Engineer: The target is an antibiotic biosynthesis monooxygenase family protein from Streptosporangiales.

Target sequence: MIAVTRFTVPAEEAESFTGQARSVLTALETMPGHDGGRLARAMDDQDLWLMITEWEGAGFYRRALSNFEVRMAILPLMTYMINEPGAYEPV

Starting minibinder: SREITDEEIEELKRLVREHLGLPETPKHILGAIIIATKSKDPEVRRRAREGLAAFLEALKRKIAAQ

Co-folded model of the target and the binder:
């Protein structure tokens, strides 16, 4: 299972955002079923960022999002998130 | 770090509904509100209220910049 979240981040906030986004990846790494995670910046739009995480299944991802430490790590990112579907099943 | 007040929680719910759109984003925020109001662990409740205060301030700054 693949989770993709995109963010719009003003250039002057990128350093703070990177630290906050890496804290989310660190929190998710401790969760059952976690299989990887990456943070990336779009090459064609310097305000556009992507977080991609991999999970053994959708249930693992859903339970990870319910974890208190994960929720607290995600809160600072919520104003940057692009509100779109983020859960994908590999084909 | 300050804790979000009950009045500010109601304000946050309105702002989220008005400015952040679709249900997936509200789920994360509503989950934190449930912890901040319903958790029986005082430290967990405190940490959730502190995180929500910081988020409310960030959301208000984003709205003011539009």
């Amino acid at each position: 299972m693949i989770a993709v979240t995109r963010f719009t981040v003003p250039a002057e906030e990128a350093e703070s955002f990177t630290g906050q986004a890496r804290s989310v990846l660190t929190a998710l790494e401790t969760m059952p079923g976690h299989d990887g995670g990456r943070l990336a910046r779009a090459m064609d739009d310097q305000d556009l960022w992507l977080m991609i995480t991999e999970w053994e299944g959708a249930g693992f991802y859903r339970r990870a999002l319910s974890n208190f430490e994960v929720r607290m790590a995600i809160l600072p990112l919520m104003t940057y998130m692009i509100n779109e579907p983020g859960a994908y099943e590999p084909v | 770090s300050r804790e979000i007040t009950d009045e500010e929680i109601e304000e946050l719910k309105r702002l989220v509904r008005e400015h952040l759109g679709l249900p997936e984003t509200p789920k994360h925020i509503l989950g934190a509100i449930i912890i901040a109001t319903k958790s029986k662990d005082p430290e967990v409740r405190r940490r959730a209220r502190e995180g929500l205060a910081a988020f409310l301030e960030a959301l208000k700054r984003k709205i003011a910049a539009q």

Analyst: Every structure here is computed, and every verdict on binding comes from assessing those modelled interfaces, with nothing measured.

Engineer: The first round is His28Phe, in the binder's second helix, where the histidine rests against the target's Leu65 and Met78. What happens?

Analyst: Predicted affinity is essentially unchanged. The phenylalanine keeps Met78, trades Leu65 for the target's Arg71 and Ile74, and makes a backbone hydrogen bond to Arg71. The binder's Leu22 and Thr25 lose contacts, so gains and losses may cancel. The starting design stays.

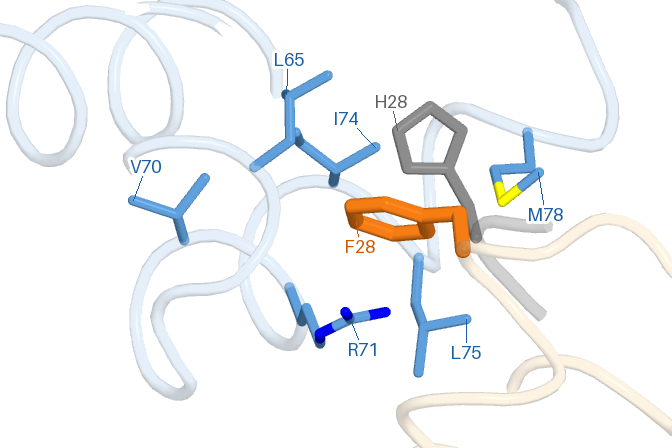
His28Phe near the target's Leu65, Arg71, Ile74 and Met78, with the old side chain gray, the new one orange and target residues blue. Throughout, dashed lines are the polar contacts of just the one model drawn; the description keeps to bonds found in a majority of the models.

Engineer: What about Ala32Ile, a turn along that helix? The alanine touches the target's Leu75.

Analyst: Predicted affinity increases sharply, and this becomes the best design so far. Isoleucine keeps Leu75 and also reaches the target's Arg71 and Met72. The larger hydrophobic side chain probably fills space that alanine leaves empty. The binder's Leu22 picks up the target's Glu84 and its His28 picks up Ile74, though its Leu52 loses Leu75.

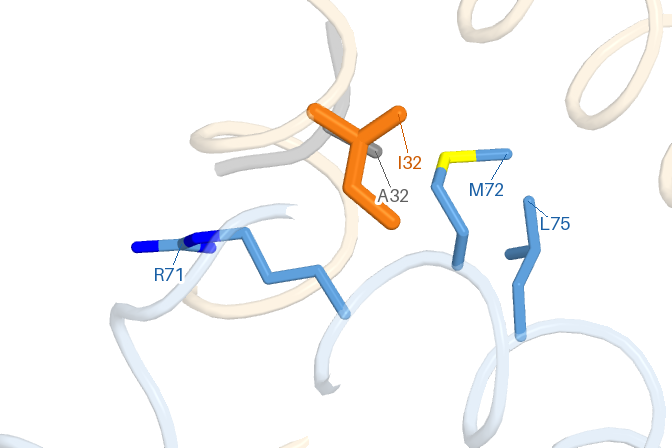
Ala32Ile beside the target's Arg71, Met72 and Leu75.

Engineer: With Ile32 carried forward, how does Glu10Lys + Lys13Ile fare? Both sit in the binder's first helix, without lasting target contact.

Analyst: The pair is predicted to be tolerated, with no advantage, and is not kept. Neither new residue engages the target, which probably explains why even reversing a charge matters so little.

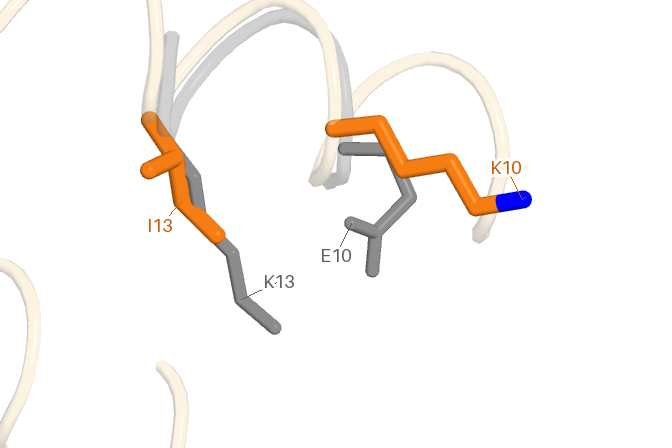
Glu10Lys + Lys13Ile, with no target residue near enough to draw.

Engineer: Next is Phe55Trp, in the binder's third helix. The phenylalanine lies against the target's Leu75, Met78 and Thr79.

Analyst: That swap is predicted to diminish binding, so phenylalanine stays. Tryptophan keeps the same neighbours and adds a hydrogen bond to the backbone of Leu75, while the binder's Leu22 loses the target's Glu84. The bulkier ring may fit less comfortably, and an extra hydrogen bond need not compensate.

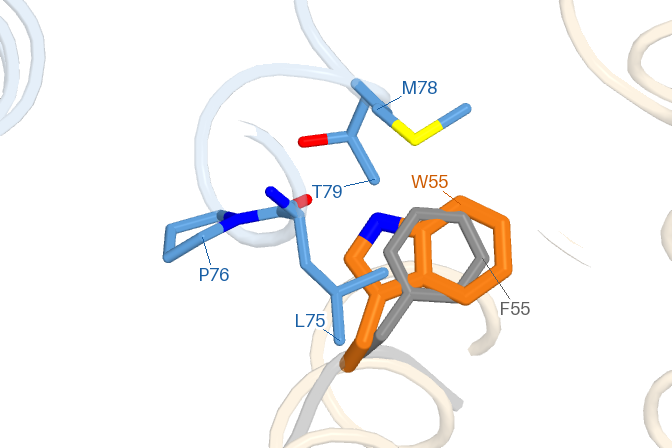
Phe55Trp among the target's Leu75, Pro76, Met78 and Thr79.

Engineer: And Gly21Asn + Leu22Gln, in the loop after the binder's first helix? Gly21 grazes the target's Asn83, while Leu22 makes a backbone hydrogen bond to it and touches both Asn83 and Glu84.

Analyst: Predicted binding holds level, and the pair is left behind. Asn21 finds no regular partner, and Gln22 touches Asn83 without the hydrogen bond or Glu84. The binder's Leu59 gains the target's Thr79. Either that compensates, or the lost loop contacts contribute little.

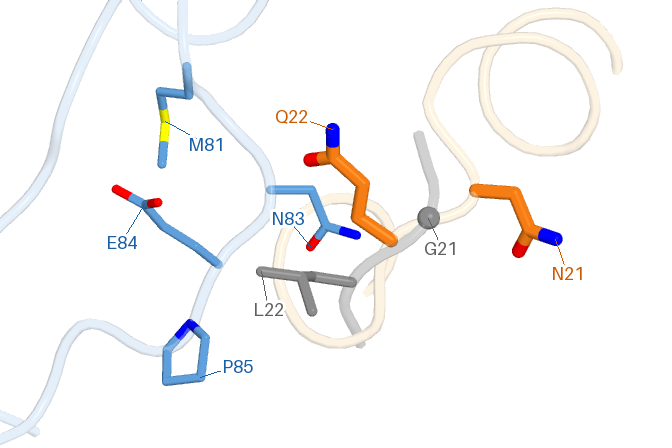
Gly21Asn + Leu22Gln near the target's Met81, Asn83, Glu84 and Pro85.

Engineer: What does Arg47Glu + Ala58Arg do in the binder's third helix? Arg47 leans on the target's Phe68 and forms a salt bridge with Glu69, and Ala58 just brushes Thr79.

Analyst: This is a poorer predicted binder and is dropped. Glu47 keeps Phe68 but loses the salt bridge, while Arg58 contacts Thr79 and hydrogen bonds to the target's Tyr80. Putting a negative charge near Glu69 is a plausible cause, though neither swap appears alone.

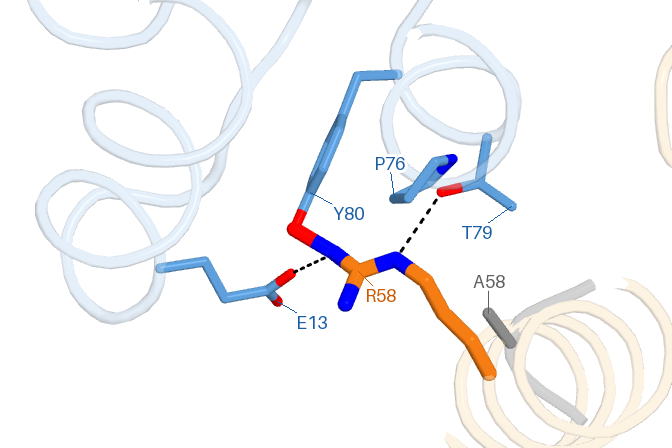
Ala58Arg with the target's Glu13, Pro76, Thr79 and Tyr80.

Engineer: How about Gly31Gln, in the binder's second helix? The glycine only skims the target's Arg71.

Analyst: The prediction hardly moves, so glycine remains. Glutamine settles against Arg71, but the binder's His28 loses the target's Ile74. There seems to be room for a side chain here, with little net reward.

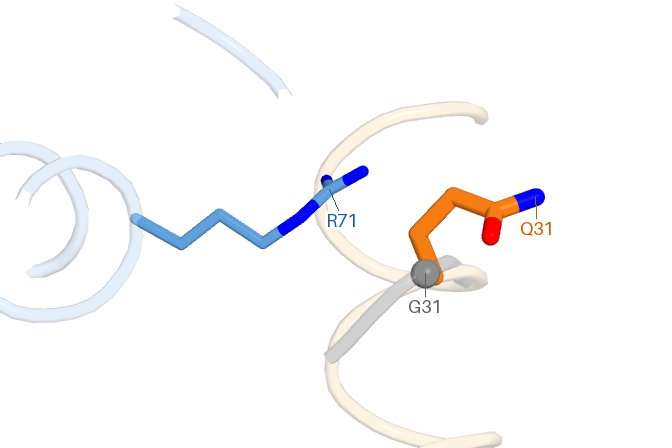
Gly31Gln next to the target's Arg71.

Engineer: Then comes Gly21Ala + Thr25Val. The binder's Gly21 grazes the target's Asn83, and Thr25, early in the second helix, touches Met78.

Analyst: These swaps are predicted to be neutral and are not adopted. Alanine is just as marginal at Asn83, and valine keeps Met78. Valine closely matches threonine in shape, so the hydroxyl appears dispensable.

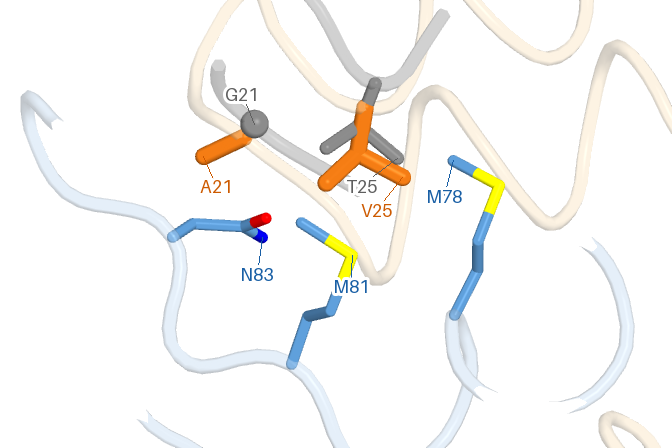
Gly21Ala + Thr25Val near the target's Met78, Met81 and Asn83.

Engineer: What of Val44Ile, in the binder's third helix, where valine meets the target's Phe68?

Analyst: There is no clear predicted gain or loss, and valine stays. Isoleucine meets the same ring, and its extra carbon finds no new partner.

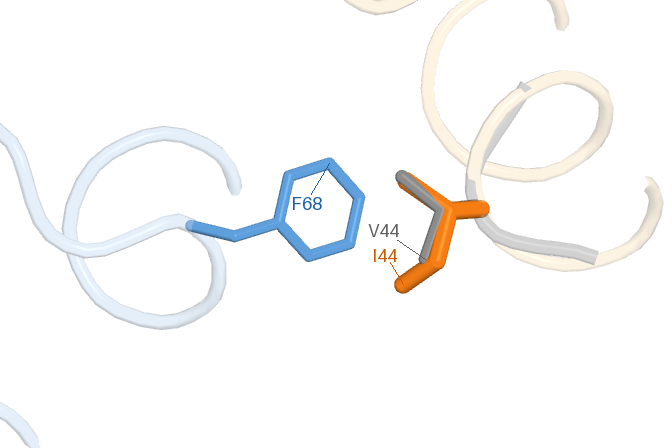
Val44Ile against the target's Phe68.

Engineer: Now Lys27Asn + Ala48Met. Lys27, in the binder's second helix, has no consistent target contact. Ala48, in the third, lightly touches the target's Phe68 and Met72.

Analyst: Predicted affinity decreases steeply, and both are discarded. Asn27 stays clear of the target, while Met48 presses against Phe68, Arg71 and Met72. Meanwhile the binder's Ile35 loses Phe68, its His28 loses Ile74 and its Leu22 loses Glu84. Methionine may crowd the interface and displace other contacts, although the pairing leaves its share uncertain.

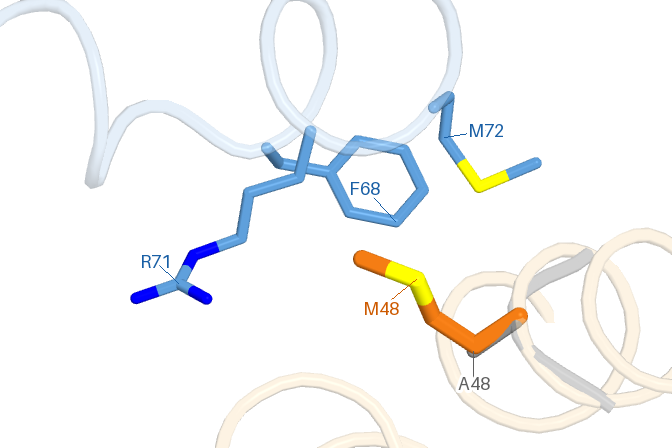
Ala48Met with the target's Phe68, Arg71 and Met72.

Engineer: What about His28Gln + Ile35Asp, both in the binder's second helix? His28 now touches the target's Arg71, Ile74 and Met78, with a backbone hydrogen bond to Arg71. Ile35 sits against Phe68.

Analyst: The result is a large predicted gain, making this the best design so far. Yet neither new residue holds a contact with the target. The binder shifts its pose, bringing its Leu20 to the target's Thr79, its Leu22 to Met78 and its Pro23 to Met81. Leu22 leaves Asn83 and Glu84, and the binder's Thr25 leaves Met78.

Engineer: How could giving up contacts help?

Analyst: The old side chains may favor a less complementary pose, and polar replacements may let other hydrophobic residues settle in. That is an inference, and neither swap can take the credit alone.

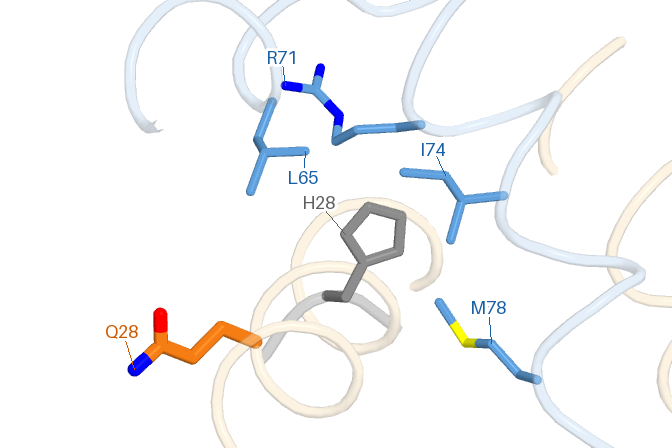
His28Gln with the target's Leu65, Arg71, Ile74 and Met78.

Engineer: Carrying Gln28, Ile32 and Asp35 forward, what does Pro23Asp do? This binder loop proline lies along the target's Met81, Ile82 and Asn83.

Analyst: Predicted affinity stays about where it is, so proline is retained. Aspartate gives up Met81 and Ile82, makes a backbone hydrogen bond to Asn83 and touches Glu84. The binder's Pro26 also gains the target's Met78. The loop seems able to meet this edge of the site in different ways.

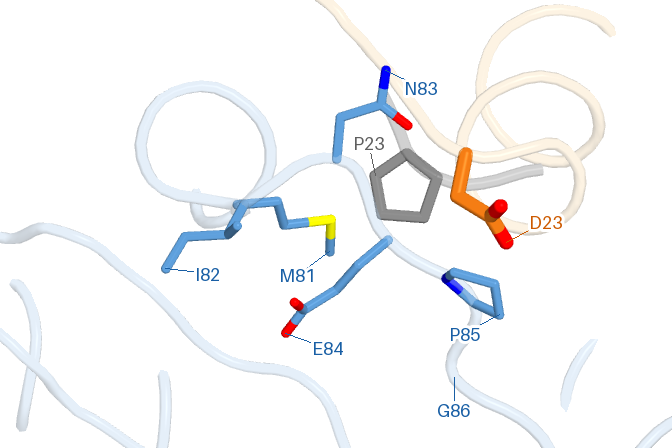
Pro23Asp along the target's loop from Met81 to Gly86.

Engineer: And Ala48Gly? The binder's alanine still only brushes the target's Phe68 and Met72.

Analyst: It is predicted to be tolerated, without displacing alanine. Glycine is similarly peripheral to both residues, so the methyl group seems to add little. Together with the methionine round, this suggests that being small may be what matters here.

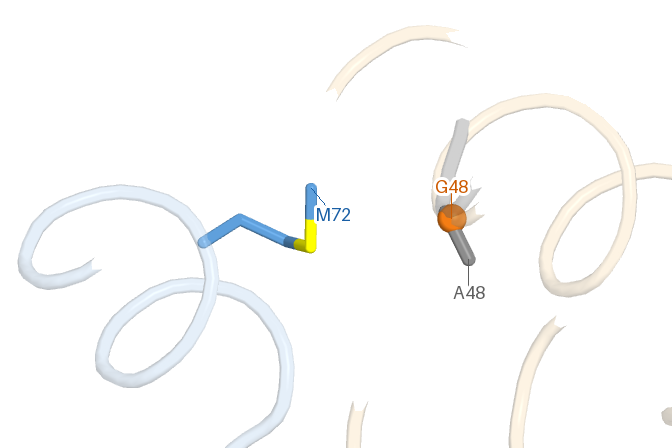
Ala48Gly near the target's Met72.

Engineer: Next is Ile33Arg, in the binder's second helix. In this pose, Ile33 nestles against the target's Arg71, Met72 and Leu75.

Analyst: That is predicted to be severely damaging, and isoleucine stays. Arginine keeps Arg71 and Met72 but loses Leu75. The binder's Val44 also loses the target's Phe68, although its Leu22 gains Met81. A positive charge probably suits this largely hydrophobic patch poorly, especially beside Arg71. These are the same target residues that Ile32 reaches before the pose shifts.

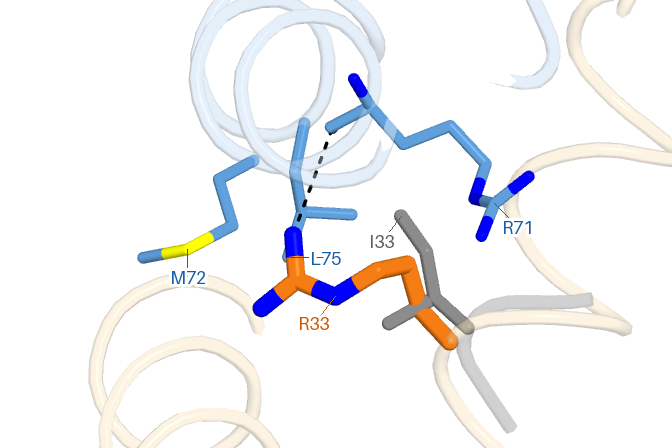
Ile33Arg facing the target's Arg71, Met72 and Leu75.

Engineer: What about Arg17Lys + Pro23Asp? Arg17, in the binder's first helix, has no regular target partner, and Pro23 borders the target's Met81, Ile82 and Asn83.

Analyst: Predicted binding is much the same, and neither is kept. Lys17 makes no lasting contact, and Asp23 repeats its backbone hydrogen bond to Asn83 and its contact with Glu84. Since Pro23Asp alone is also neutral, the conservative swap at 17 appears to do little.

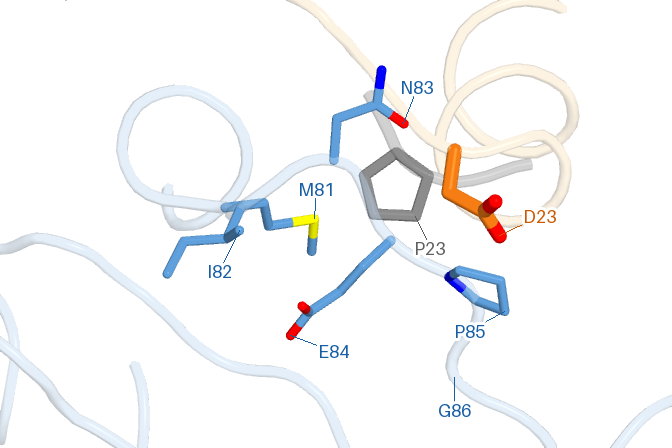
Pro23Asp beside the target's Met81, Ile82, Asn83 and Glu84.

Engineer: How does Val44Thr + Lys62Arg turn out, in the binder's third helix? Val44 touches the target's Phe68, while Lys62 lies against Thr79 and hydrogen bonds to its backbone.

Analyst: The models give it comparable affinity, so the best design so far stands. Threonine keeps Phe68. Arginine preserves the hydrogen bond while resting on the target's Tyr80 in place of Thr79. Each plausibly does much the same job as the residue it replaces.

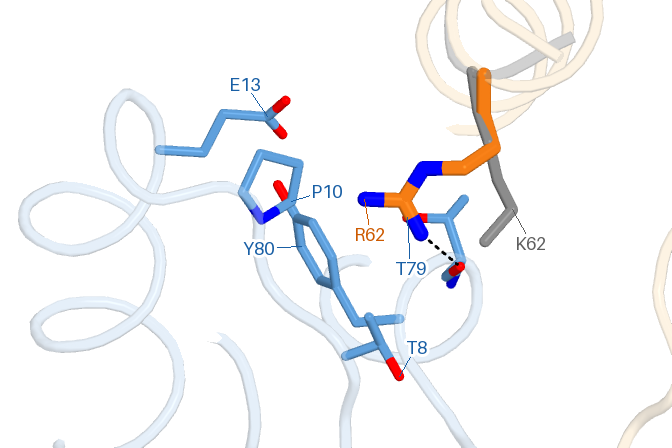
Lys62Arg near the target's Glu13, Thr79 and Tyr80.

Engineer: And Val44Leu, at that same binder position against the target's Phe68?

Analyst: Leucine is an equivalent predicted binder and is not carried forward. It too meets Phe68, as isoleucine and threonine do, so this contact seems undemanding about exact shape.

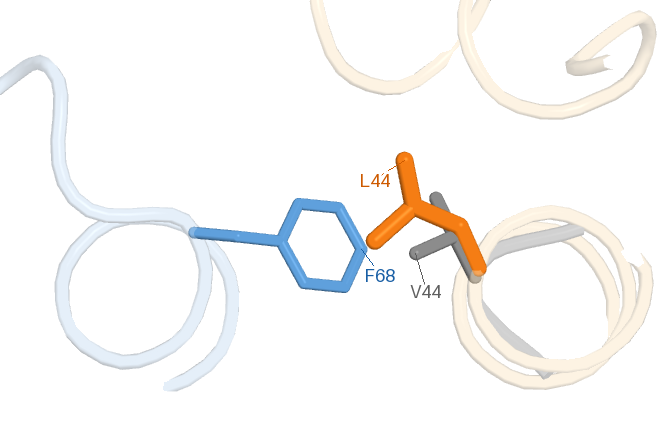
Val44Leu beside the target's Phe68.

Engineer: What does Gly21Tyr + Leu52Phe do? The binder's loop glycine now skims the target's Met81 and Asn83, and Leu52, in the third helix, sits against Leu75.

Analyst: It brings a predicted loss and is set aside. Tyr21 makes a backbone hydrogen bond to Asn83, but Phe52 only grazes Leu75. The binder's Pro23 loses the target's Met81 and Ile82, while its Pro26 gains Met78. A poorer fit at Leu75, a disturbed loop or both could be responsible.

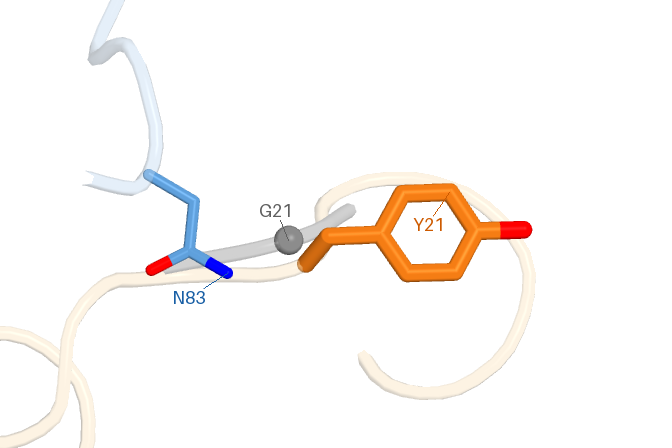
Gly21Tyr next to the target's Asn83.

Engineer: Which design comes out best overall?

Analyst: The one with His28Gln + Ala32Ile + Ile35Asp. It is a far better predicted binder than the start, and its interface is modelled with confidence.

Final sequence: SREITDEEIEELKRLVREHLGLPETPKQILGIIIDATKSKDPEVRRRAREGLAAFLEALKRKIAAQ

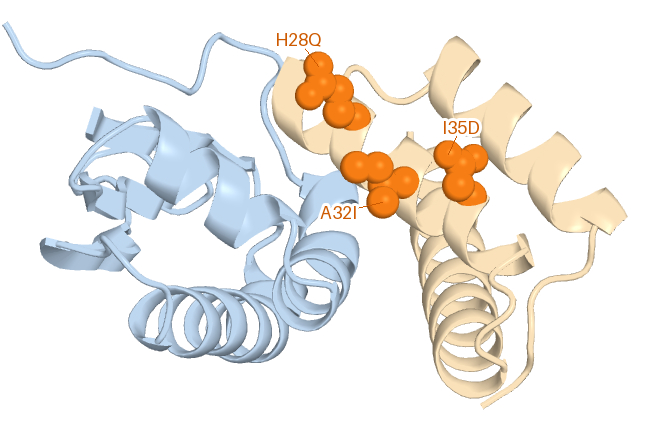
The final complex, with the target pale blue, the binder pale orange and the side chains that differ from the start as orange spheres.

Engineer: So what does this target want from a binder?

Analyst: The predictions favor well-fitted hydrophobic side chains over the target's Arg71, Met72, Leu75 and Met78. The binder's Ile29, Leu30, Ile32 and Ile33 supply these from one helix, and Leu52 and Phe55 from the next. Its Leu20, Leu22, Pro23 and Pro26 extend the contact across the target's stretch from Met78 to Asn83.

At the edges, the models favor keeping the binder's Arg47 opposite the target's Glu69, and accept lysine or arginine at binder position 62 to hydrogen bond with the backbone of the target's Thr79. Binder position 44 accepts various medium-sized side chains against the target's Phe68, and 48 seems best kept small. Polar Gln28 and Asp35 are favored as a pair, without direct contacts.

The predictions argue against arginine at binder position 33 and tryptophan at 55. Less certainly, because each comes with another swap, they discourage glutamate at 47, methionine at 48 and phenylalanine at 52. They favor a close hydrophobic fit over added bulk or extra hydrogen bonds.